Varying a minibinder against a flavobacterial DUF4399 domain-containing protein

Target sequence: MKISNLLLASSIAVLAACNSESNTEEVETTTTETEVTQEEEAASDYLSVPEGASVHFANIENGATVSSPVHVEMAVEGMTVKPAGEMEVGTGHHHIIINKGHISKGDIVPADEMNIHYGAGQTETDLELEPGTYTLTMQFANGAHQSYGEQMSATVEIVVE

Starting binder, 79 residues: PPPPRPMSRASRRRRLEEQEEDLIEEIKAYIRRLRYLIRELRRNSEDDPEAVRILRRAIRNAIMNIIQDIRILIRLLEQ

The site on this DUF4399 protein combined the acidic Asp112, Glu113 and Glu128, a nonpolar patch at Met114 and Tyr134, and a surface around Ile108, His117 and His145. The binder met it with an N-terminal loop and two helices. All structures and effects of sequence changes were computed, not measured.

The first variant had glutamine in place of Pro1 and arginine in place of Ala58, and probably bound better, by the prediction. Neither position, in the binder's loop and second helix respectively, held a steady contact before or after, so direct contacts did not explain the gain. The binder shifted, and its Arg15 traded a hydrogen bond to the target's Asp126 backbone for bonds to the backbones of Glu113 and Glu128. Both changes were kept.

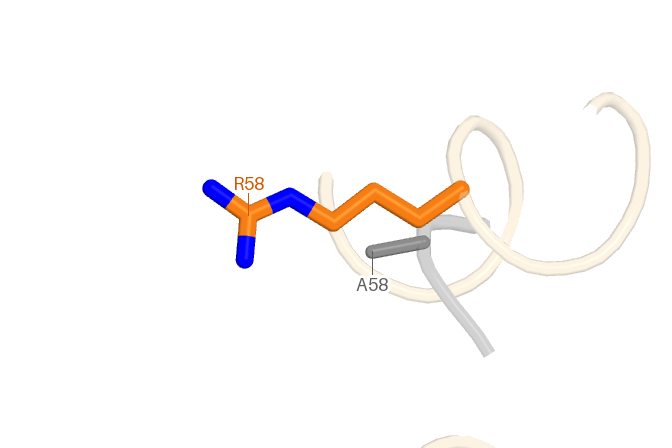
Arginine in place of Ala58, old side chain gray and new orange, with no target residue (blue in other close-ups) near enough to draw. These views use one predicted model apiece and draw its polar contacts as dashes; only those that persist from model to model count as bonds in the text.

With glutamine in place of Glu26 and leucine in place of Ile72, predicted affinity turned out far lower than for the best design so far. The binder's Glu26, on the first helix, had hydrogen-bonded to the target's His117 and His145, while Ile72, on the second, lay against Ala111 and His145. No reliable binding arrangement emerged, suggesting that charge or shape mattered near His145.

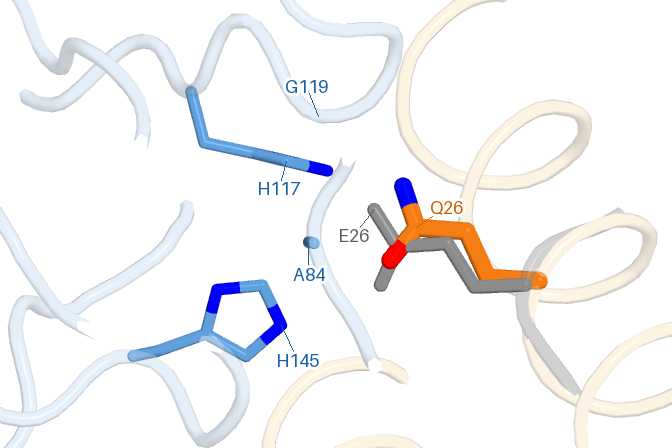
Glutamine in place of Glu26, with target Ala84, His117 and His145.

The expected affinity with phenylalanine in place of Pro6, asparagine in place of Asp69 and valine in place of Ile72 trailed far behind that of the best design so far. Pro6 had rested on the target's Met114 and Tyr134, and both Asp69 and Ile72 had touched its His145. The binder's placement became uncertain, perhaps through crowding in the loop or a looser fit at the histidine.

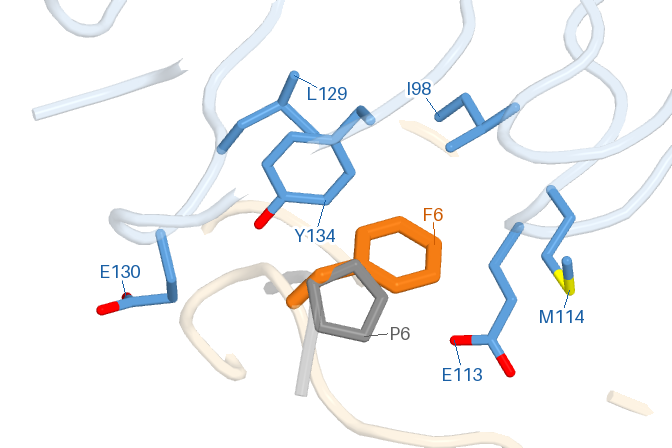
Phenylalanine in place of Pro6, with target Met114, Glu130 and Tyr134.

For the variant with threonine in place of Leu16, asparagine in place of Asp22 and valine in place of Ile63, modelled binding deteriorated sharply, with no dependable arrangement. Only Leu16 had made substantial contact, against the target's Asp112 and Glu113. Threonine is shorter and less suited to a helix, making it a plausible suspect.

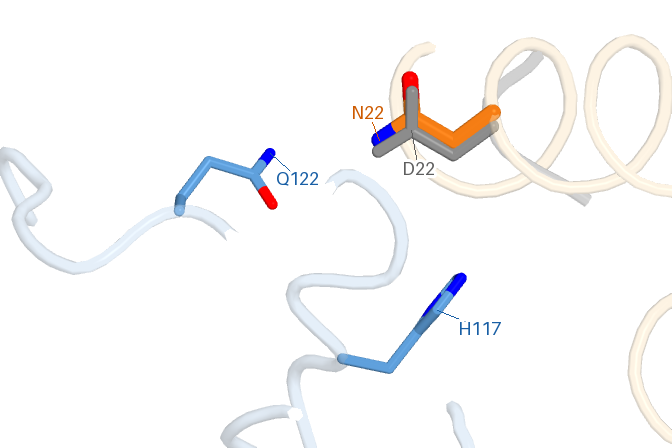
Asparagine in place of Asp22, overlaid on the earlier pose, with target His117 and Gln122.

The predicted effect of valine in place of Pro6 and tyrosine in place of Met7 was beneficial. Val6 preserved the loop's contacts with the target's Met114 and Tyr134 and its backbone hydrogen bond to Glu130. Tyr7 still touched the target's Glu113, but also bonded to its backbone and reached Leu129, as suits a broad ring with a polar tip. Elsewhere, the binder's Arg15 returned to the target's Asp126 backbone, and its Ser11 lost a hydrogen bond to Glu128. Both changes carried forward.

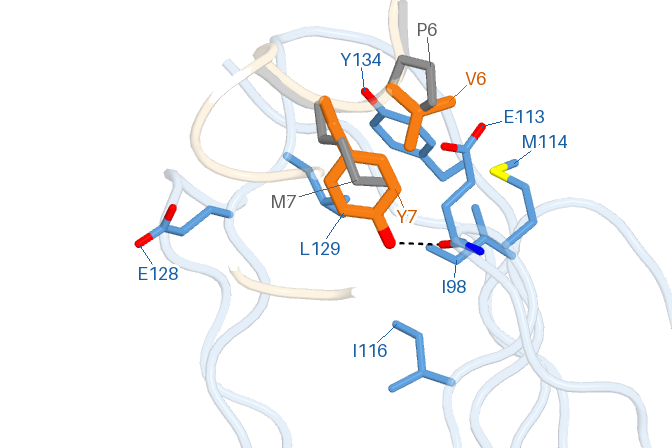
Valine in place of Pro6 and tyrosine in place of Met7, old binder overlaid on the new pose, with target Glu113, Met114, Leu129 and Tyr134.

Methionine in place of Arg15, glutamine in place of Arg57 and lysine in place of Asp69 were predicted to weaken binding greatly, leaving the binder's position unresolved. Arg15 had lain along the target's Ile116 and donated a hydrogen bond to the Asp126 backbone, which methionine's side chain cannot do. Lys69 also reversed a charge beside the target's His145, while Arg57 had been peripheral.

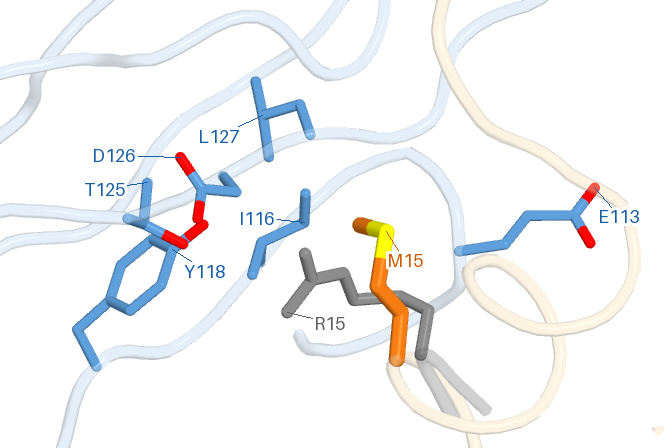
Methionine in place of Arg15, overlaid on the earlier pose, with target Ile116 and Asp126.

A variant with threonine in place of Arg12, aspartate in place of Arg53 and lysine in place of Gln79 was expected to bind far worse. No convincing complex was found. Threonine could not reproduce Arg12's salt bridge to the target's Glu113, a possible cause, though the terminal Gln79 had also touched the target, at Asp112.

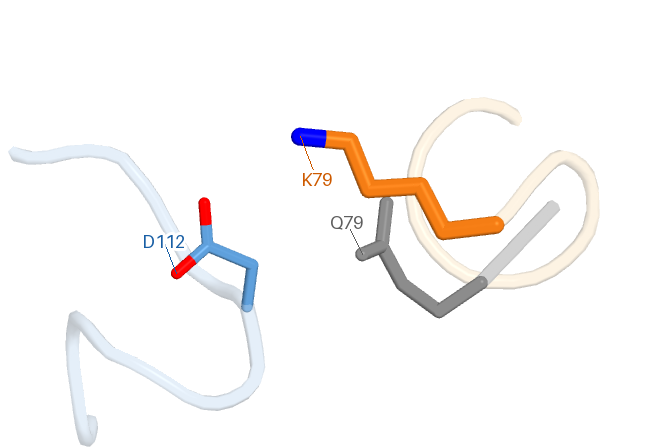
Lysine in place of Gln79, overlaid on the earlier pose, with target Asp112.

Following serine in place of Arg5, phenylalanine in place of Gln19 and tryptophan in place of Arg33, computed affinity came out far lower. On the first helix, Gln19 had hydrogen-bonded to the target's backbone at Asp112 and His117, and Arg33 had paired with its Glu86. Trading these polar groups for bulky rings may explain why the binder had no clear placement.

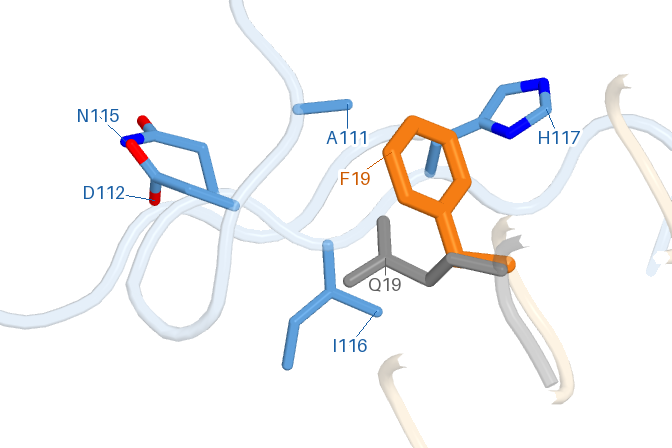
Phenylalanine in place of Gln19, overlaid on the earlier pose, with target Asp112, Ile116 and His117.

The affinity predicted for leucine in place of Val6, tryptophan in place of Arg15 and arginine in place of Gln19 fell well short of the best design so far. The complex was again uncertain. Arg15 and Gln19 had both touched the target's Ile116 while bonding to nearby backbone, a job that may demand a particular length and shape. Leucine also added bulk in the loop.

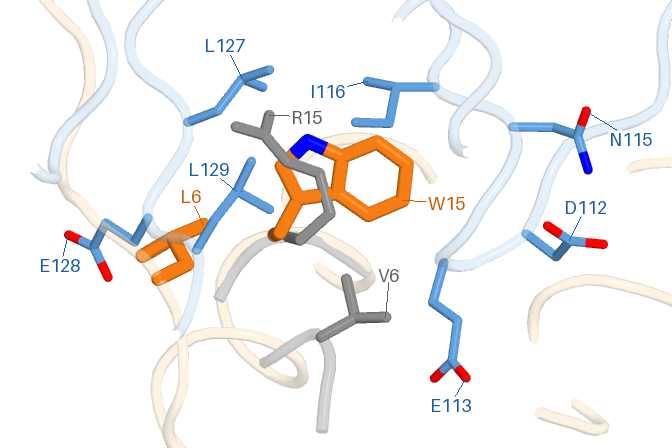
Leucine in place of Val6 and tryptophan in place of Arg15, overlaid on the earlier pose, with target Glu113, Ile116 and Leu129.

With aspartate in place of Glu50, glutamine in place of Arg53 and tyrosine in place of Leu76, modelled binding deteriorated greatly. Positions 50 and 53 had little or no contact. Tyr76, late in the second helix, touched the target's Ala111 as well as Asp112, but the binder shifted and its Gln19 lost the bond to the Asp112 backbone. The larger ring may have displaced it.

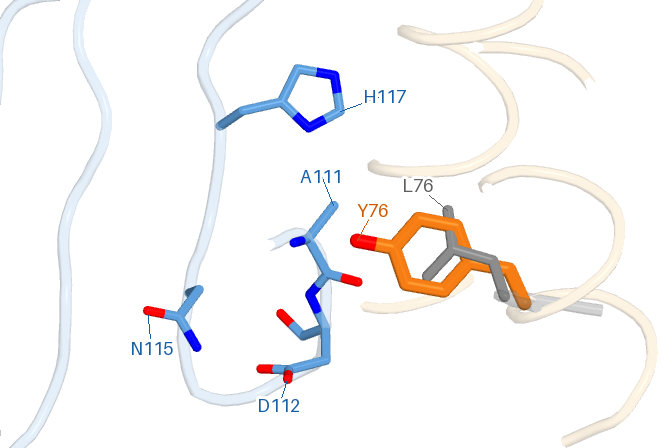
Tyrosine in place of Leu76, old binder overlaid on the new pose, with target Ala111 and Asp112.

The expected effect of lysine in place of Tyr30, histidine in place of Arg33 and serine in place of Asp69 was favorable. Lys30 kept tyrosine's contact with the target's Gly85 and its bond to the Gly143 backbone, though not the bond to Gly85. His33 replaced a salt bridge to the target's Glu86 with a hydrogen bond, and Ser69 only grazed its His145. Meanwhile the binder's Glu26 settled against His145, losing its bond to His117, and its Asn65 bonded to the target's Gly85 backbone. Less bulk may have allowed a closer fit. All three changes were retained.

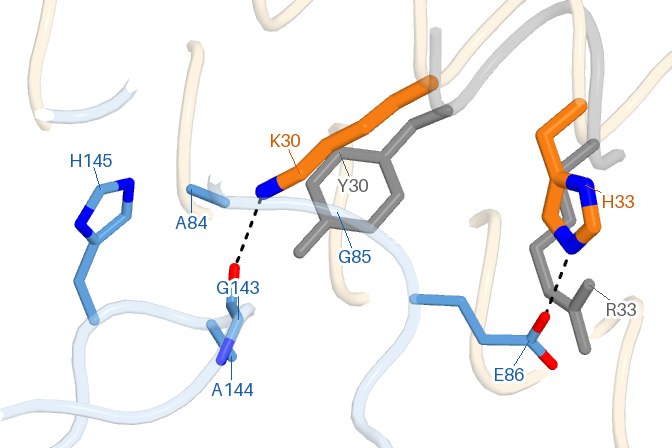
Lysine in place of Tyr30 and histidine in place of Arg33, with target Gly85, Glu86 and Gly143.

Arginine in place of Tyr7, valine in place of Arg14 and methionine in place of Glu26 greatly weakened predicted binding, and no trustworthy arrangement remained. The changes removed the ring against the target's Leu129, a salt bridge to its Glu128 and a hydrogen-bond partner for its His145. Any of these could have mattered.

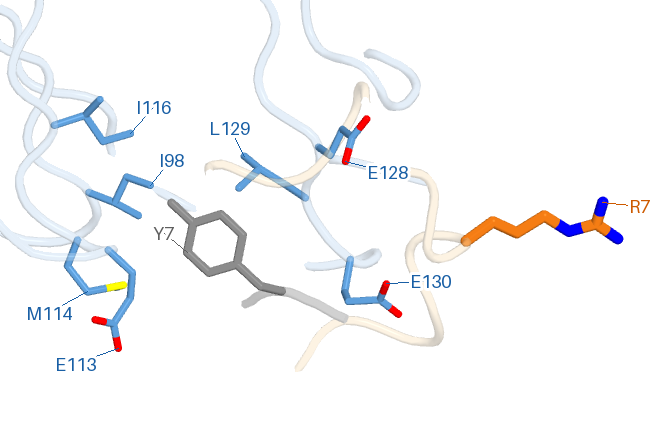
Arginine in place of Tyr7, overlaid on the earlier pose, with target Glu113 and Leu129.

The variant with tyrosine in place of Gln68, histidine in place of Ile72 and isoleucine in place of Arg75 was predicted to bind far worse. Tyr68 added contact with the target's Ala144, and Ile75 brushed its Ala111. His72 reached Ala111 too, but lost isoleucine's contacts with the target's Ile108 and His117, and the binder's Glu26 no longer lay against His145. A flat, polar ring may have filled this spot poorly.

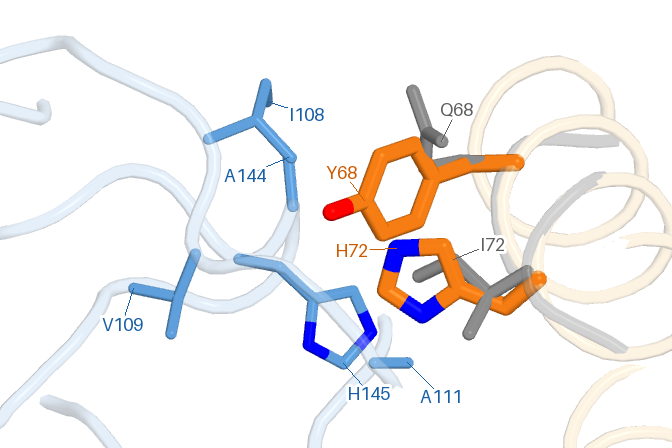
Histidine in place of Ile72 and tyrosine in place of Gln68, old binder overlaid on the new pose, with target Ile108, Ala144 and His145.

After proline in place of Lys30, valine in place of Ile72 and glutamate in place of Gln79, computed affinity was far lower and the placement unreliable. Proline tends to disrupt helices, valine offered less surface to the target's Ile108, and glutamate brought a like charge toward its Asp112. Their effects could not be separated.

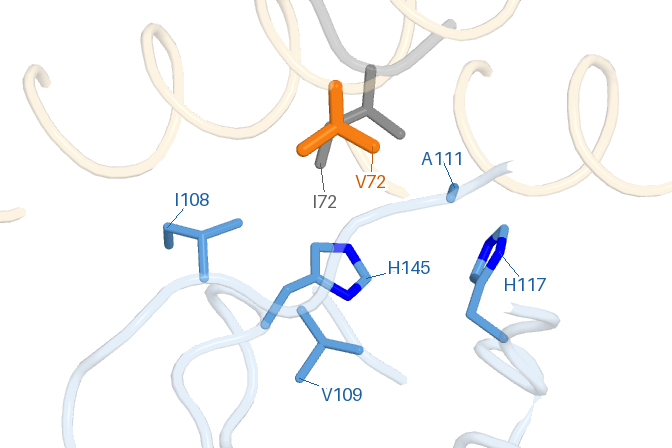
Valine in place of Ile72, with target Ile108, His117 and His145.

The affinity expected from lysine in place of Tyr7, methionine in place of Arg57 and isoleucine in place of Leu76 lagged far behind the best design so far, with no settled complex. Lysine, like arginine earlier, may have been a poor substitute for a ring against the target's Leu129. Isoleucine also altered the shape presented to its Ala111 and Asp112.

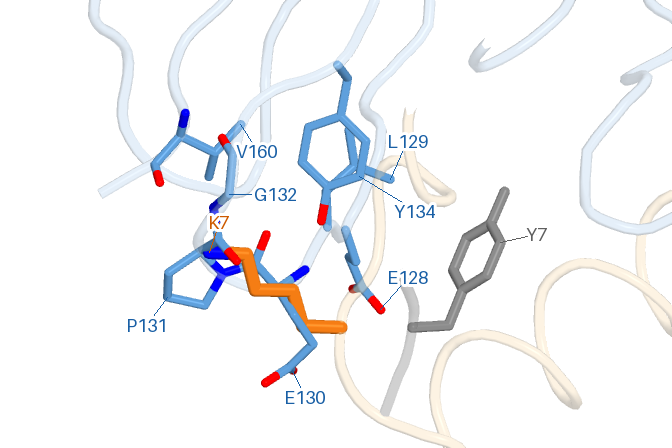
Lysine in place of Tyr7, overlaid on the earlier pose, with target Leu129, Glu130 and Tyr134.

For asparagine in place of Ser8, lysine in place of Arg14 and lysine in place of Gln79, predicted binding worsened sharply and the binder's position was unclear. Ser8 had scarcely met the target, whereas Arg14 had paired with its Glu128 and Gln79 had touched its Asp112. Both lysines offered positive charge near these acids, so charge alone apparently did not suffice.

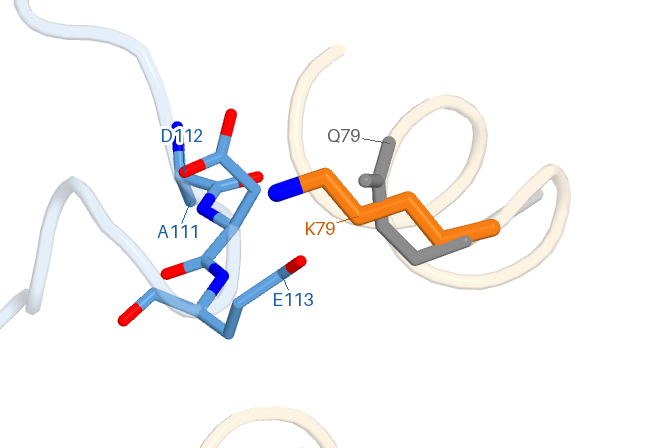
Lysine in place of Gln79, overlaid on the earlier pose, with target Ala111, Asp112 and Glu113.

The modelled effect of valine in place of Ser11, tyrosine in place of Ile54 and methionine in place of Ala62 was beneficial. The binder's Val11 lay against the target's Glu128, as serine had, and Tyr54 made no steady contact. Met62 reached from the second helix to the target's Glu86, which alanine had not, and Ile72 added contact with its Ala111. The extra packing may explain the gain. All three changes stayed.

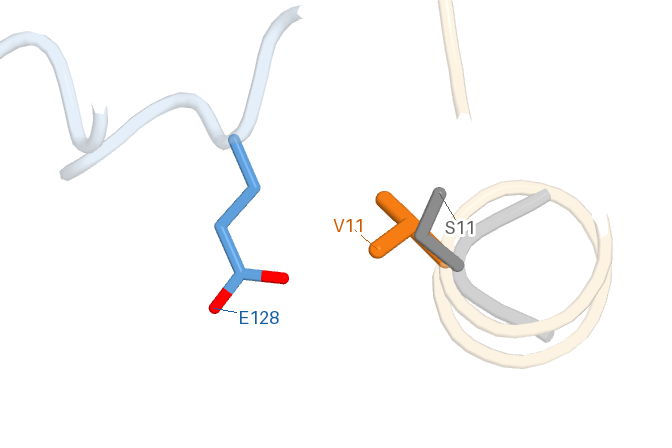
Valine in place of Ser11, old binder overlaid on the new pose, with target Glu128.

That variant was the best overall, with a confidently modelled interface and far better predicted binding than the start. It carried Gln1, Val6, Tyr7, Val11, Lys30, His33, Tyr54, Arg58, Met62 and Ser69.

Final binder: QPPPRVYSRAVRRRRLEEQEEDLIEEIKAKIRHLRYLIRELRRNSEDDPEAVRYLRRRIRNMIMNIIQSIRILIRLLEQ

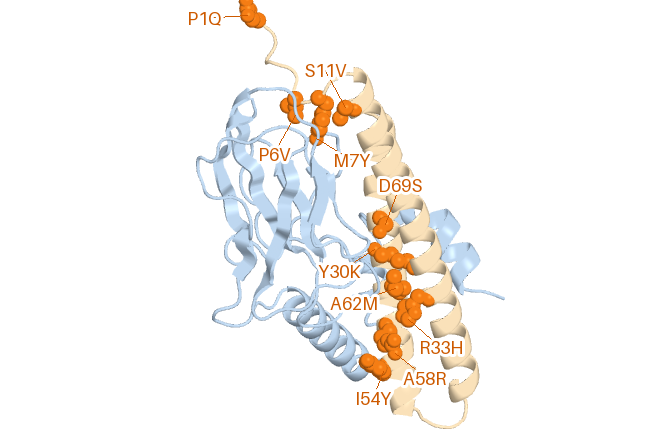
The final complex, target pale blue and binder pale orange, with side chains that differ from the start as orange spheres.

Because changes came in groups, no single residue's contribution was established. In the binder's loop, the predictions favor a compact residue at 6 against the target's Met114 and Tyr134, and tyrosine at 7 against Glu113 and Leu129. On the first helix, they favor Arg12 and Arg14 for the target's Glu113 and Glu128, Leu16 against Asp112, and Arg15 and Gln19 for backbone hydrogen bonds around Ile116.

Further along, they favor the binder's Glu26 and Ile72 at the target's His145, Leu76 against Ala111 and a neutral Gln79 beside Asp112. The target's Gly85 and Glu86 accommodated Lys30, His33, Met62, Asn65 and Arg58, which formed a salt bridge to Glu86 in the final complex. The predictions argue against variants that put bulky rings at 6, 15, 19 or 76, a basic residue at 7 or proline in a helix, or that replace Glu26 or Ile72, even with close chemical relatives.